# Substitutions in a nanobody against a bacterial dihydrolipoyllysine-residue acetyltransferase

The target is the dihydrolipoyllysine-residue acetyltransferase component of a bacterial pyruvate dehydrogenase complex, or a domain of it.

Target sequence: MTKEITLPRLGETMEEGKISKWIIKEGDSFARGQIIAEIETDKTTVELPALEDGTLKKIVAPEGQDTKVGEVIALVE

Starting nanobody, numbered sequentially along the chain: DVQLQASGGGSVQAGGSLRLSCVASQNLSDFYVMGWYRQVPGSQRERVALIVDDITAYAGSVEGRFTISRDNAKNSIYLQMNNLKPEDSAVYYCRARGSNAYWGQGTQVTVSS

A model of the two together, with the target as the first chain:
């Protein structure tokens, strides 16, 4: 079953972030807690951990694109 | 400016089917993700279905009953809704996201028991 990963709020006032780097590639498996992306916020760069085991099916938010909190950034299974 | 025009809503009995259409004013290849959302009064819009290239994702409540698809030649996405239930009653919106996000006008779906 395909599930979504959304951009979480990584700071109290954060409304947008930018995926500076996708650490994993489409087709990669990952474990809960594994860092899957780096996110640039208005204050710093933050690592994004996976919340569950999974496999990356599709990158939705490309690197460098400003993305609002709550938007879908990847499809996983 | 991108325009999205949704259509195909209506009234049906429970167990019935409807097909929603959403036509974009520009090439679908300009968008990273497209989808359908729905909203009942007093609630936030709920993501129903997404399509990214050939990969689809669905809300658990509609999985197995709804199918999102697209036709790039017609600049259109569709939502085939089968085995409709009263809880599927809502205003349905299409959405396309690239550099910016765009919403269609809603189309009402009403399912009576």
């Amino acid at each position: 079953m395909t599930k979504e990963i959304t951009l979480p709020r990584l700071g109290e006032t954060m409304e947008e972030g930018k995926i500076s780097k996708w650490i994993i590639k489409e087709g990669d498996s990952f474990a809960r807690g594994q860092i899957i992306a780096e996110i640039e916020t208005d204050k710093t760069t933050v690592e994004l951990p996976a919340l569950e085991d999974g496999t990356l099916k599709k990158i939705v938010a490309p690197e460098g694109q400003d993305t609002k909190v709550g938007e879908v950034i990847a499809l996983v299974e | 400016d991108v325009q999205l025009q949704a259509s195909g809503g209506g009234s049906v009995q429970a167990g019935g089917s409807l097909r929603l259409s959403c036509v974009a004013s520009q090439n679908l290849s300009d968008f990273y993700v497209m989808g359908w959302y729905r909203q009942v009064p007093g609630s936030q819009r709920e993501r129903v279905a997404l399509i990214v290239d050939d990969i689809t994702a669905y809300a658990g409540s509609v999985e197995g009953r709804f199918t999102i698809s697209r036709d790039n030649a017609k600049n259109s996405i569709y939502l085939q809704m089968n085995n409709l239930k009263p809880e599927d009653s809502a205003v349905y919106y299409c959405r396309a996201r690239g550099s910016n996000a765009y919403w269609g006008q809603g189309t009402q779906v009403t399912v009576s028991s």

All structures and binding outcomes here are computed predictions, and none is an experimental measurement.

## Y32I

If Y32I were made, binding would probably be about the same, so the starting design remains the baseline. In the binder's CDR1, Tyr32 rests against target Pro62 and Gln65 and hydrogen-bonds to the latter. Isoleucine cannot form that bond and lies against Val60 and Pro62 instead, while binder Asp53 stops packing on target Lys58. The new nonpolar contact may offset these losses.

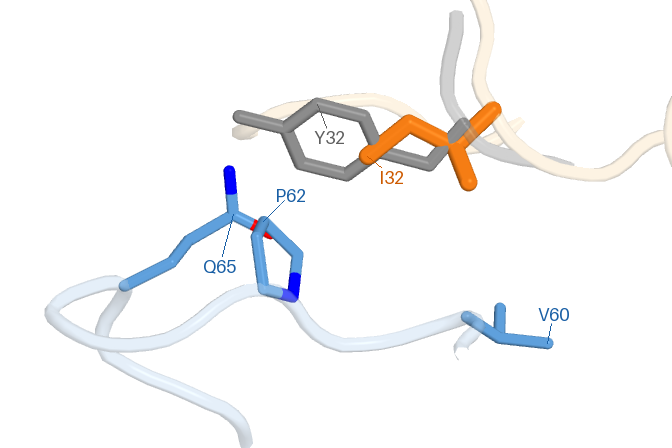
Y32I is shown near target Val60, Pro62 and Gln65, with the old side chain in gray, the new one in orange and target residues in blue. Each close-up shows one of several predicted models, with close polar atoms joined by dashes; the text counts only contacts that most of the models share.

## L50P

Variant L50P shows a large predicted loss in affinity and is discarded. Binder Leu50, in CDR2, covers target Glu4 and Val72, whereas the proline variant cannot be placed reliably on the target. Proline has less reach and no backbone NH, so it may both remove packing and distort the binder.

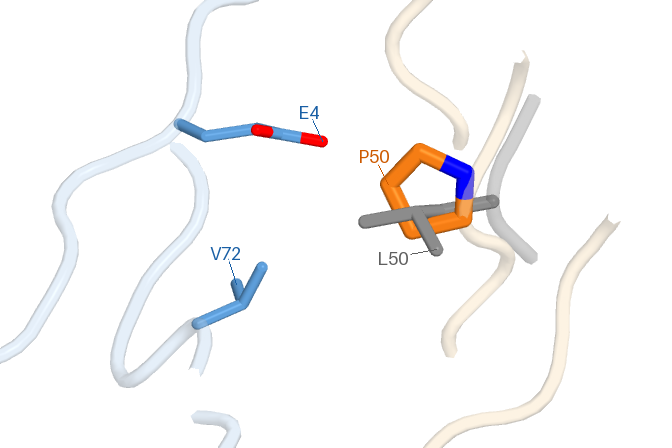
L50P is shown with target Glu4 and Val72.

## I55L

Carrying I55L, the binder is expected to attach less firmly, and the baseline stands. Ile55 in CDR2 lies against Lys58 and Leu75 on the target's strands. Leucine keeps Leu75 but trades Lys58 for Lys57. Since these side chains are isomers, the cost probably comes from shape, with branching next to the backbone fitting better.

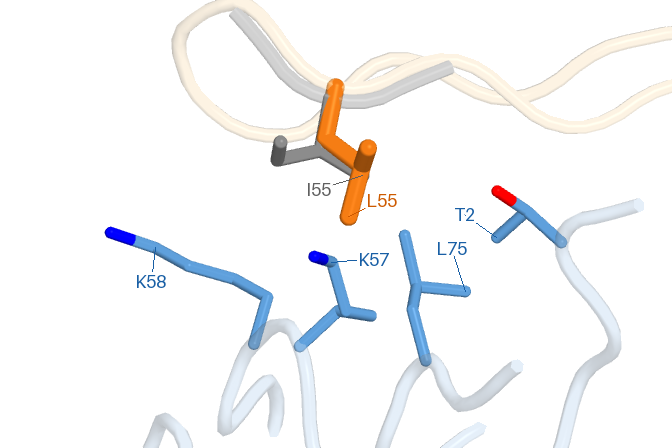
I55L is shown with target Thr2, Lys57, Lys58 and Leu75.

## Y32F+R95E+G98L

The Y32F+R95E+G98L variant is predicted to engage the target far less strongly than the baseline and is dropped. Its binding position is uncertain. Phe32 lacks the hydroxyl available for bonding to target Gln65, and Leu98 adds bulk where CDR3 only grazes that residue. Glu95 replaces the binder's salt bridge to target Glu71 with a like charge. This reversal is a plausible cause, although it is not tested alone.

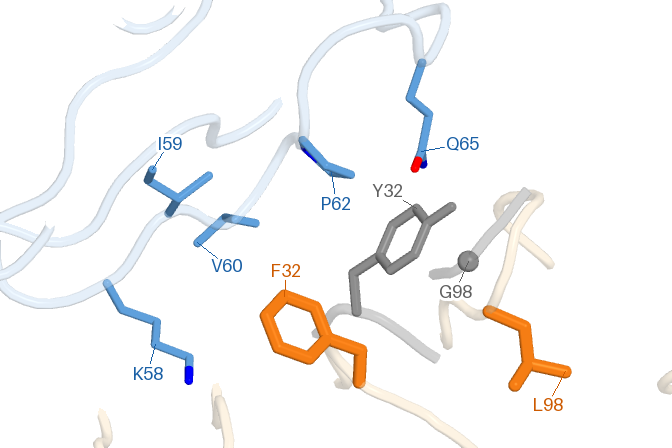
Y32F and G98L are shown with target Lys58, Ile59, Val60, Pro62 and Gln65.

## Y32F+D53Y+R97F

Compared with the baseline, Y32F+D53Y+R97F ranks far lower for predicted binding and is set aside. No dependable complex emerges. In the baseline, binder Asp53 pairs with target Lys58, while Arg97 in CDR3 pairs with Glu71 and hydrogen-bonds to the Val72 backbone. Uncharged aromatic rings cannot reproduce these salt bridges, and Tyr32 loses its hydroxyl too. The damage cannot be assigned to any one substitution.

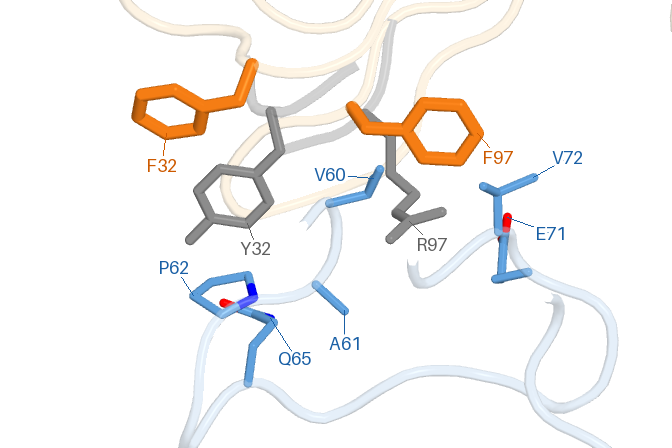
R97F and Y32F are shown with target Val60, Ala61, Pro62, Gln65, Glu71 and Val72, with the variant laid onto the earlier design's pose.

## S99W

If S99W were made, binding would probably be severely compromised, so serine stays. Ser99 in CDR3 only brushes target Gln65, and with tryptophan the binder finds no convincing placement. The large ring may crowd the edge of the interface or reshape the loop.

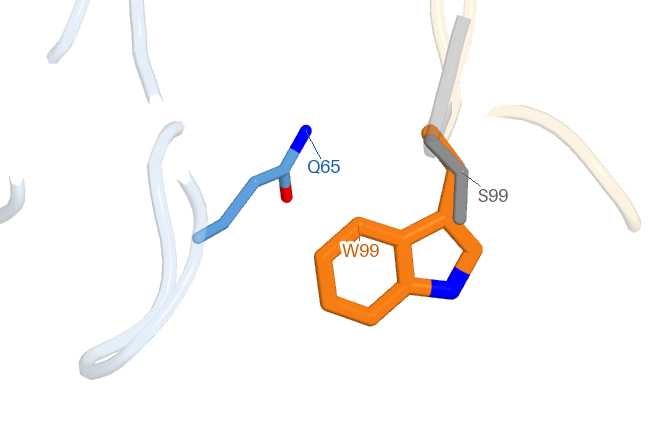
S99W is shown with target Gln65.

## D53R

Variant D53R gives a steep drop in computed affinity and is not kept. Binder Asp53 in CDR2 both packs against target Lys58 and forms a salt bridge with it. Arginine would bring a longer, positive side chain to that positive residue, and the resulting complex is poorly defined. Together with the earlier tyrosine variant, this suggests that the acidic partner for Lys58 matters.

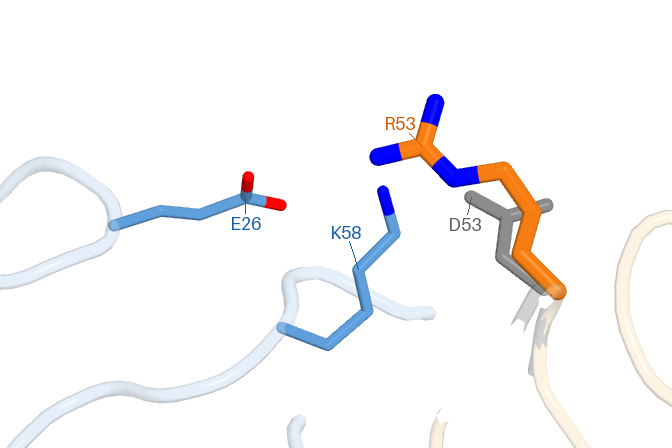
D53R is shown with target Glu26 and Lys58.

## V52K

Carrying V52K, the binder is expected to attach much less firmly, leaving the baseline unchanged. Val52 in CDR2 sits against target Lys58 and Leu75, but the lysine variant has no trustworthy bound arrangement. A long, positive side chain probably fits poorly between another lysine and a hydrophobic residue.

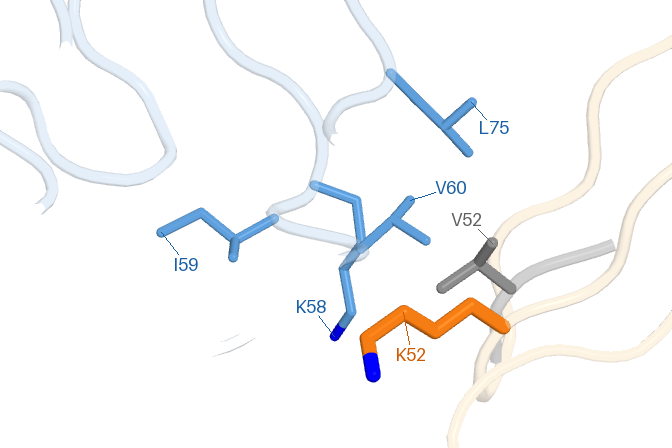
V52K is shown with target Lys58, Ile59, Val60 and Leu75.

## V33E

The V33E variant is predicted to engage the target more strongly and becomes the baseline. Val33 in CDR1 touches target Val60, and glutamate preserves that contact, presumably through its methylene groups. It also brings a negative charge near target Glu71, which would ordinarily be unfavorable. The contacts do not explain the gain.

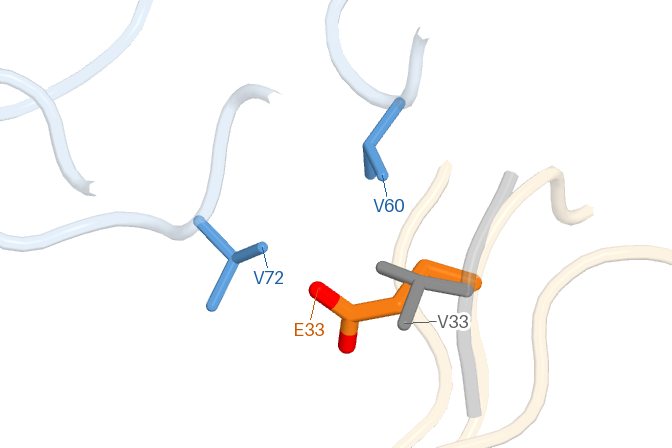
V33E is shown with target Val60 and Val72.

## G98S

Against the V33E baseline, G98S ranks lower for predicted binding and is not adopted. Glycine and serine alike barely reach target Gln65 from CDR3, so the contacts offer no explanation. Glycine's backbone freedom may help the loop in this sequence.

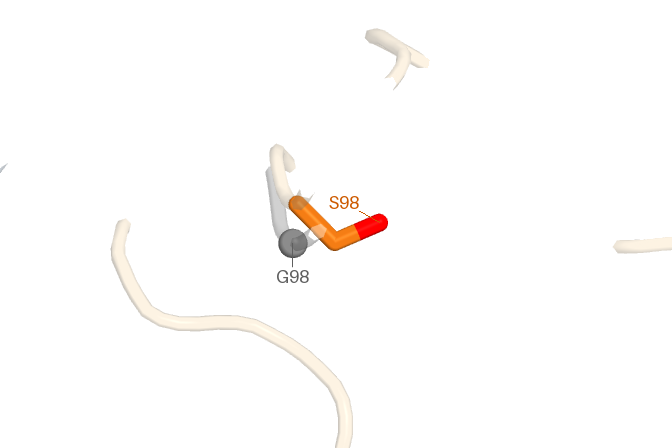
G98S is shown with no target residue close enough to be drawn.

## I55V

If I55V were made, binding would probably improve, and V33E+I55V becomes the baseline. By this stage, binder Ile55 contacts target Lys57 and Leu75. Valine retains both and also meets Lys58. Like isoleucine, and unlike leucine, it branches next to the backbone, and its smaller size may let CDR2 settle more snugly against the strands.

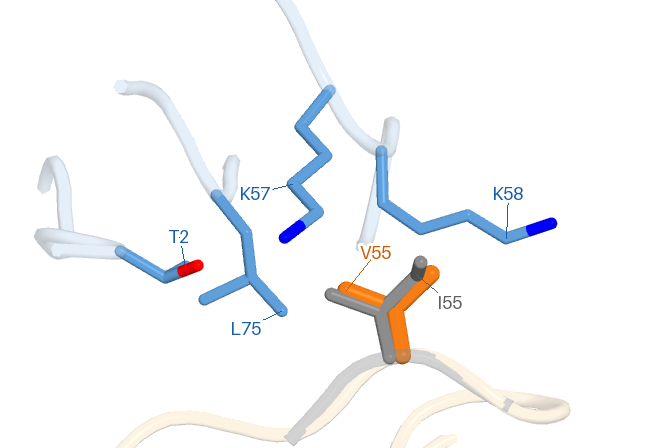
I55V is shown with target Thr2, Lys57, Lys58 and Leu75.

## D30L+M34L+G98S

Variant D30L+M34L+G98S shows a predicted loss in affinity and is left behind. Positions 30 and 34 in CDR1 make no lasting target contact before or after substitution. Ser98 loses glycine's faint touch on target Gln65, and binder Glu33 comes away from target Val60. The effect may be indirect, through loop shape, and G98S has already proved unfavorable alone in the predictions.

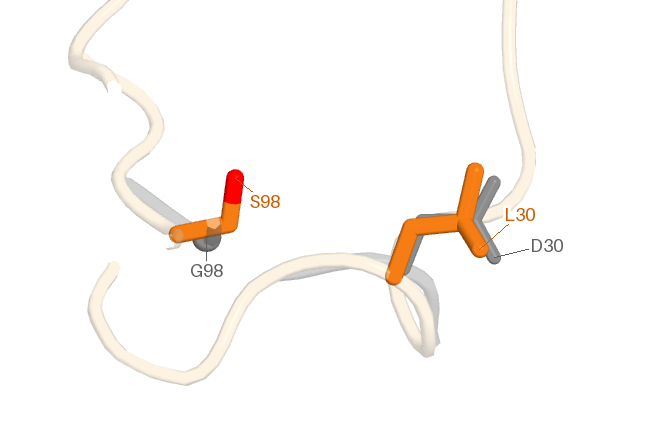
G98S and D30L are shown with no target residue near enough to be drawn.

## G98S on the V33E+I55V baseline

Carrying G98S alone, the binder is again expected to attach less firmly, so Gly98 stays. The marginal contact with target Gln65 disappears and nothing replaces it. The CDR1 substitutions of the previous variant are therefore not needed to produce a decline.

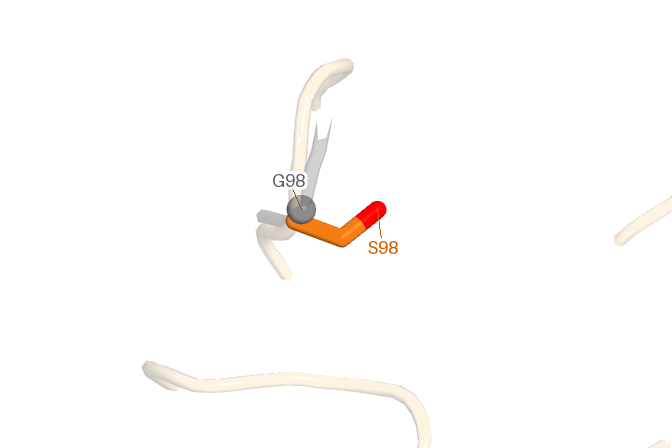
G98S is shown without target residues, as none lies close enough.

## L50R+T56K+G98L

The L50R+T56K+G98L variant is predicted to engage the target far less strongly than the baseline and is rejected. Binder Arg50 keeps leucine's contacts with target Glu4 and Val72 and adds a salt bridge to Glu4. In CDR2, Thr56 only skims target Thr2, whereas Lys56 makes a backbone hydrogen bond to it. Leu98 still hardly touches target Gln65.

Elsewhere, binder Glu33 gains target Val72 and Ala57 gains Glu4, while Tyr32 loses the contact it has in the baseline with Val60. These mostly added contacts do not explain the decline. Burying charge or straining CDR3 could outweigh them, but neither effect is isolated.

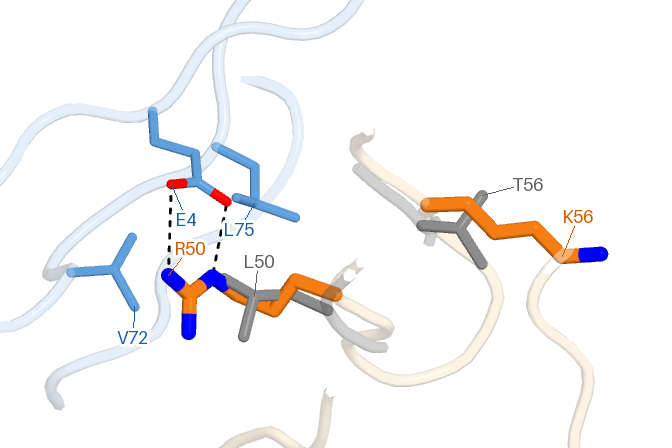
L50R and T56K are shown with target Glu4, Val72 and Leu75.

## M34L+A57S+N100R

Set against the baseline, M34L+A57S+N100R ranks about equally for predicted binding and is not carried forward. Binder Ala57 in CDR2 touches target Thr2. Serine adds contacts with Glu4 and Leu75 and hydrogen-bonds to Glu4, while positions 34 and 100 remain without steady target contact. Binder Glu33 is no longer close to target Glu71, and Leu50 leaves Glu4. Gains and losses may cancel, since a new hydrogen bond often does little more than replace one to water.

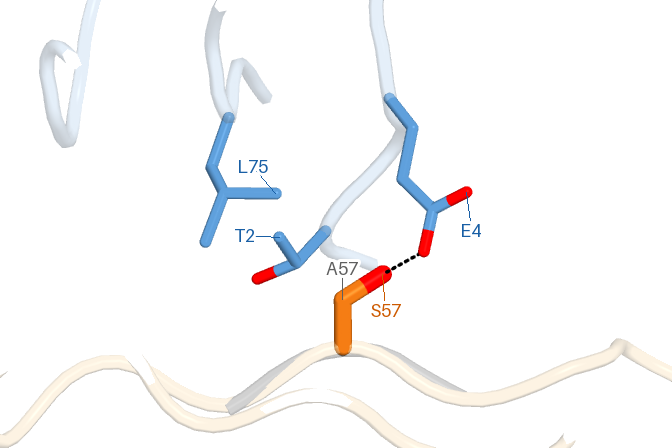
A57S is shown with target Thr2, Glu4 and Leu75.

## V52A+G98S+S99A

If V52A+G98S+S99A were made, binding would probably improve, so this variant becomes the baseline. Binder Val52 contacts target Lys58, Val60 and Leu75, while alanine keeps only Lys58. Ser98 loses the light contact with target Gln65, and Ala99 grazes that residue as serine did. Binder Tyr32 regains its hydrogen bond to Gln65, Leu50 shifts from target Glu4 to Leu75, and Val55 releases target Lys57.

A smaller residue at 52 may let its neighbors seat better, but no substitution can be credited individually. Because G98S alone lowers predicted binding, either its partners outweigh it or its effect depends on them.

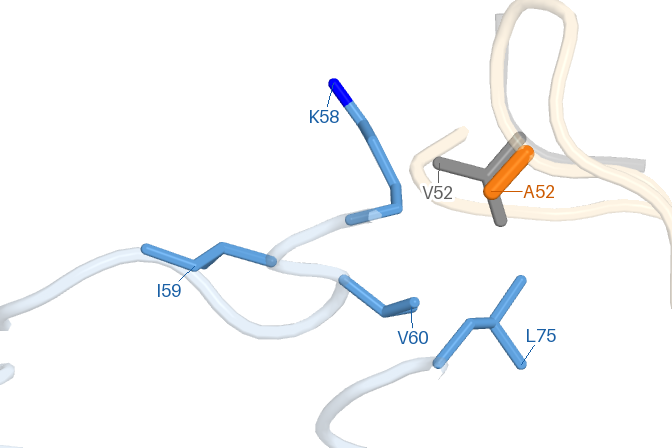
V52A is shown with target Lys58, Ile59, Val60 and Leu75.

## The final design

The best design overall is V33E+V52A+I55V+G98S+S99A. Its predicted binding is far better than that of the starting nanobody, and its interface is modelled with confidence.

Final sequence: DVQLQASGGGSVQAGGSLRLSCVASQNLSDFYEMGWYRQVPGSQRERVALIADDVTAYAGSVEGRFTISRDNAKNSIYLQMNNLKPEDSAVYYCRARSANAYWGQGTQVTVSS

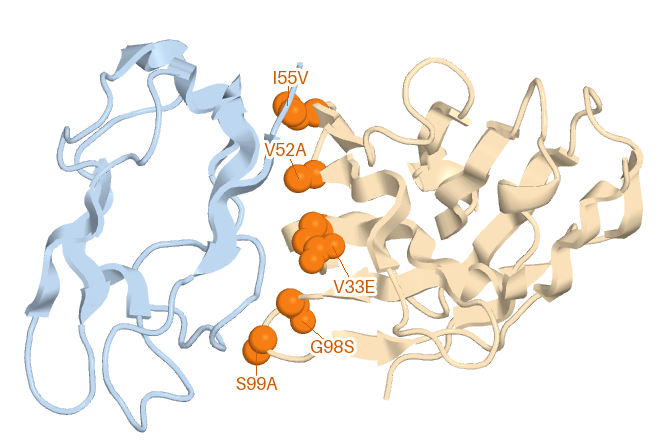
The whole final complex is shown with the target in pale blue, the binder in pale orange and side chains that differ from the start as orange spheres.

## What the target wants from a binder

The predictions favor complementary charges around a compact nonpolar patch. Binder Asp53 pairs with target Lys58, Arg95 and Arg97 with Glu71, and framework Arg47 with Glu4. Arg97 also bonds to the target's Val72 backbone. Of these positions only 53 is changed alone, so the case for the arginines rests on contacts and combined variants.

On the patch, the predictions favor binder Leu50 against target Val72 and Leu75, a small nonpolar residue at 52 beside Lys58, and valine at 55 against Lys58 and Leu75. Binder Tyr32 covers target Val60, Pro62 and Gln65, although isoleucine does about as well in the starting design. Glutamate is preferred to valine at 33, for reasons the contacts leave open. Binder Ala57 and framework Glu63 complete the interface at target Thr2 and Met1, respectively.

The predictions disfavor proline at binder position 50, positive charge at 52 or 53, leucine at 55 and tryptophan at 99. They favor small residues at 98 and 99, with Ser98 appearing in an improved design only alongside V52A and S99A. Extra contacts alone are no assurance of stronger predicted binding.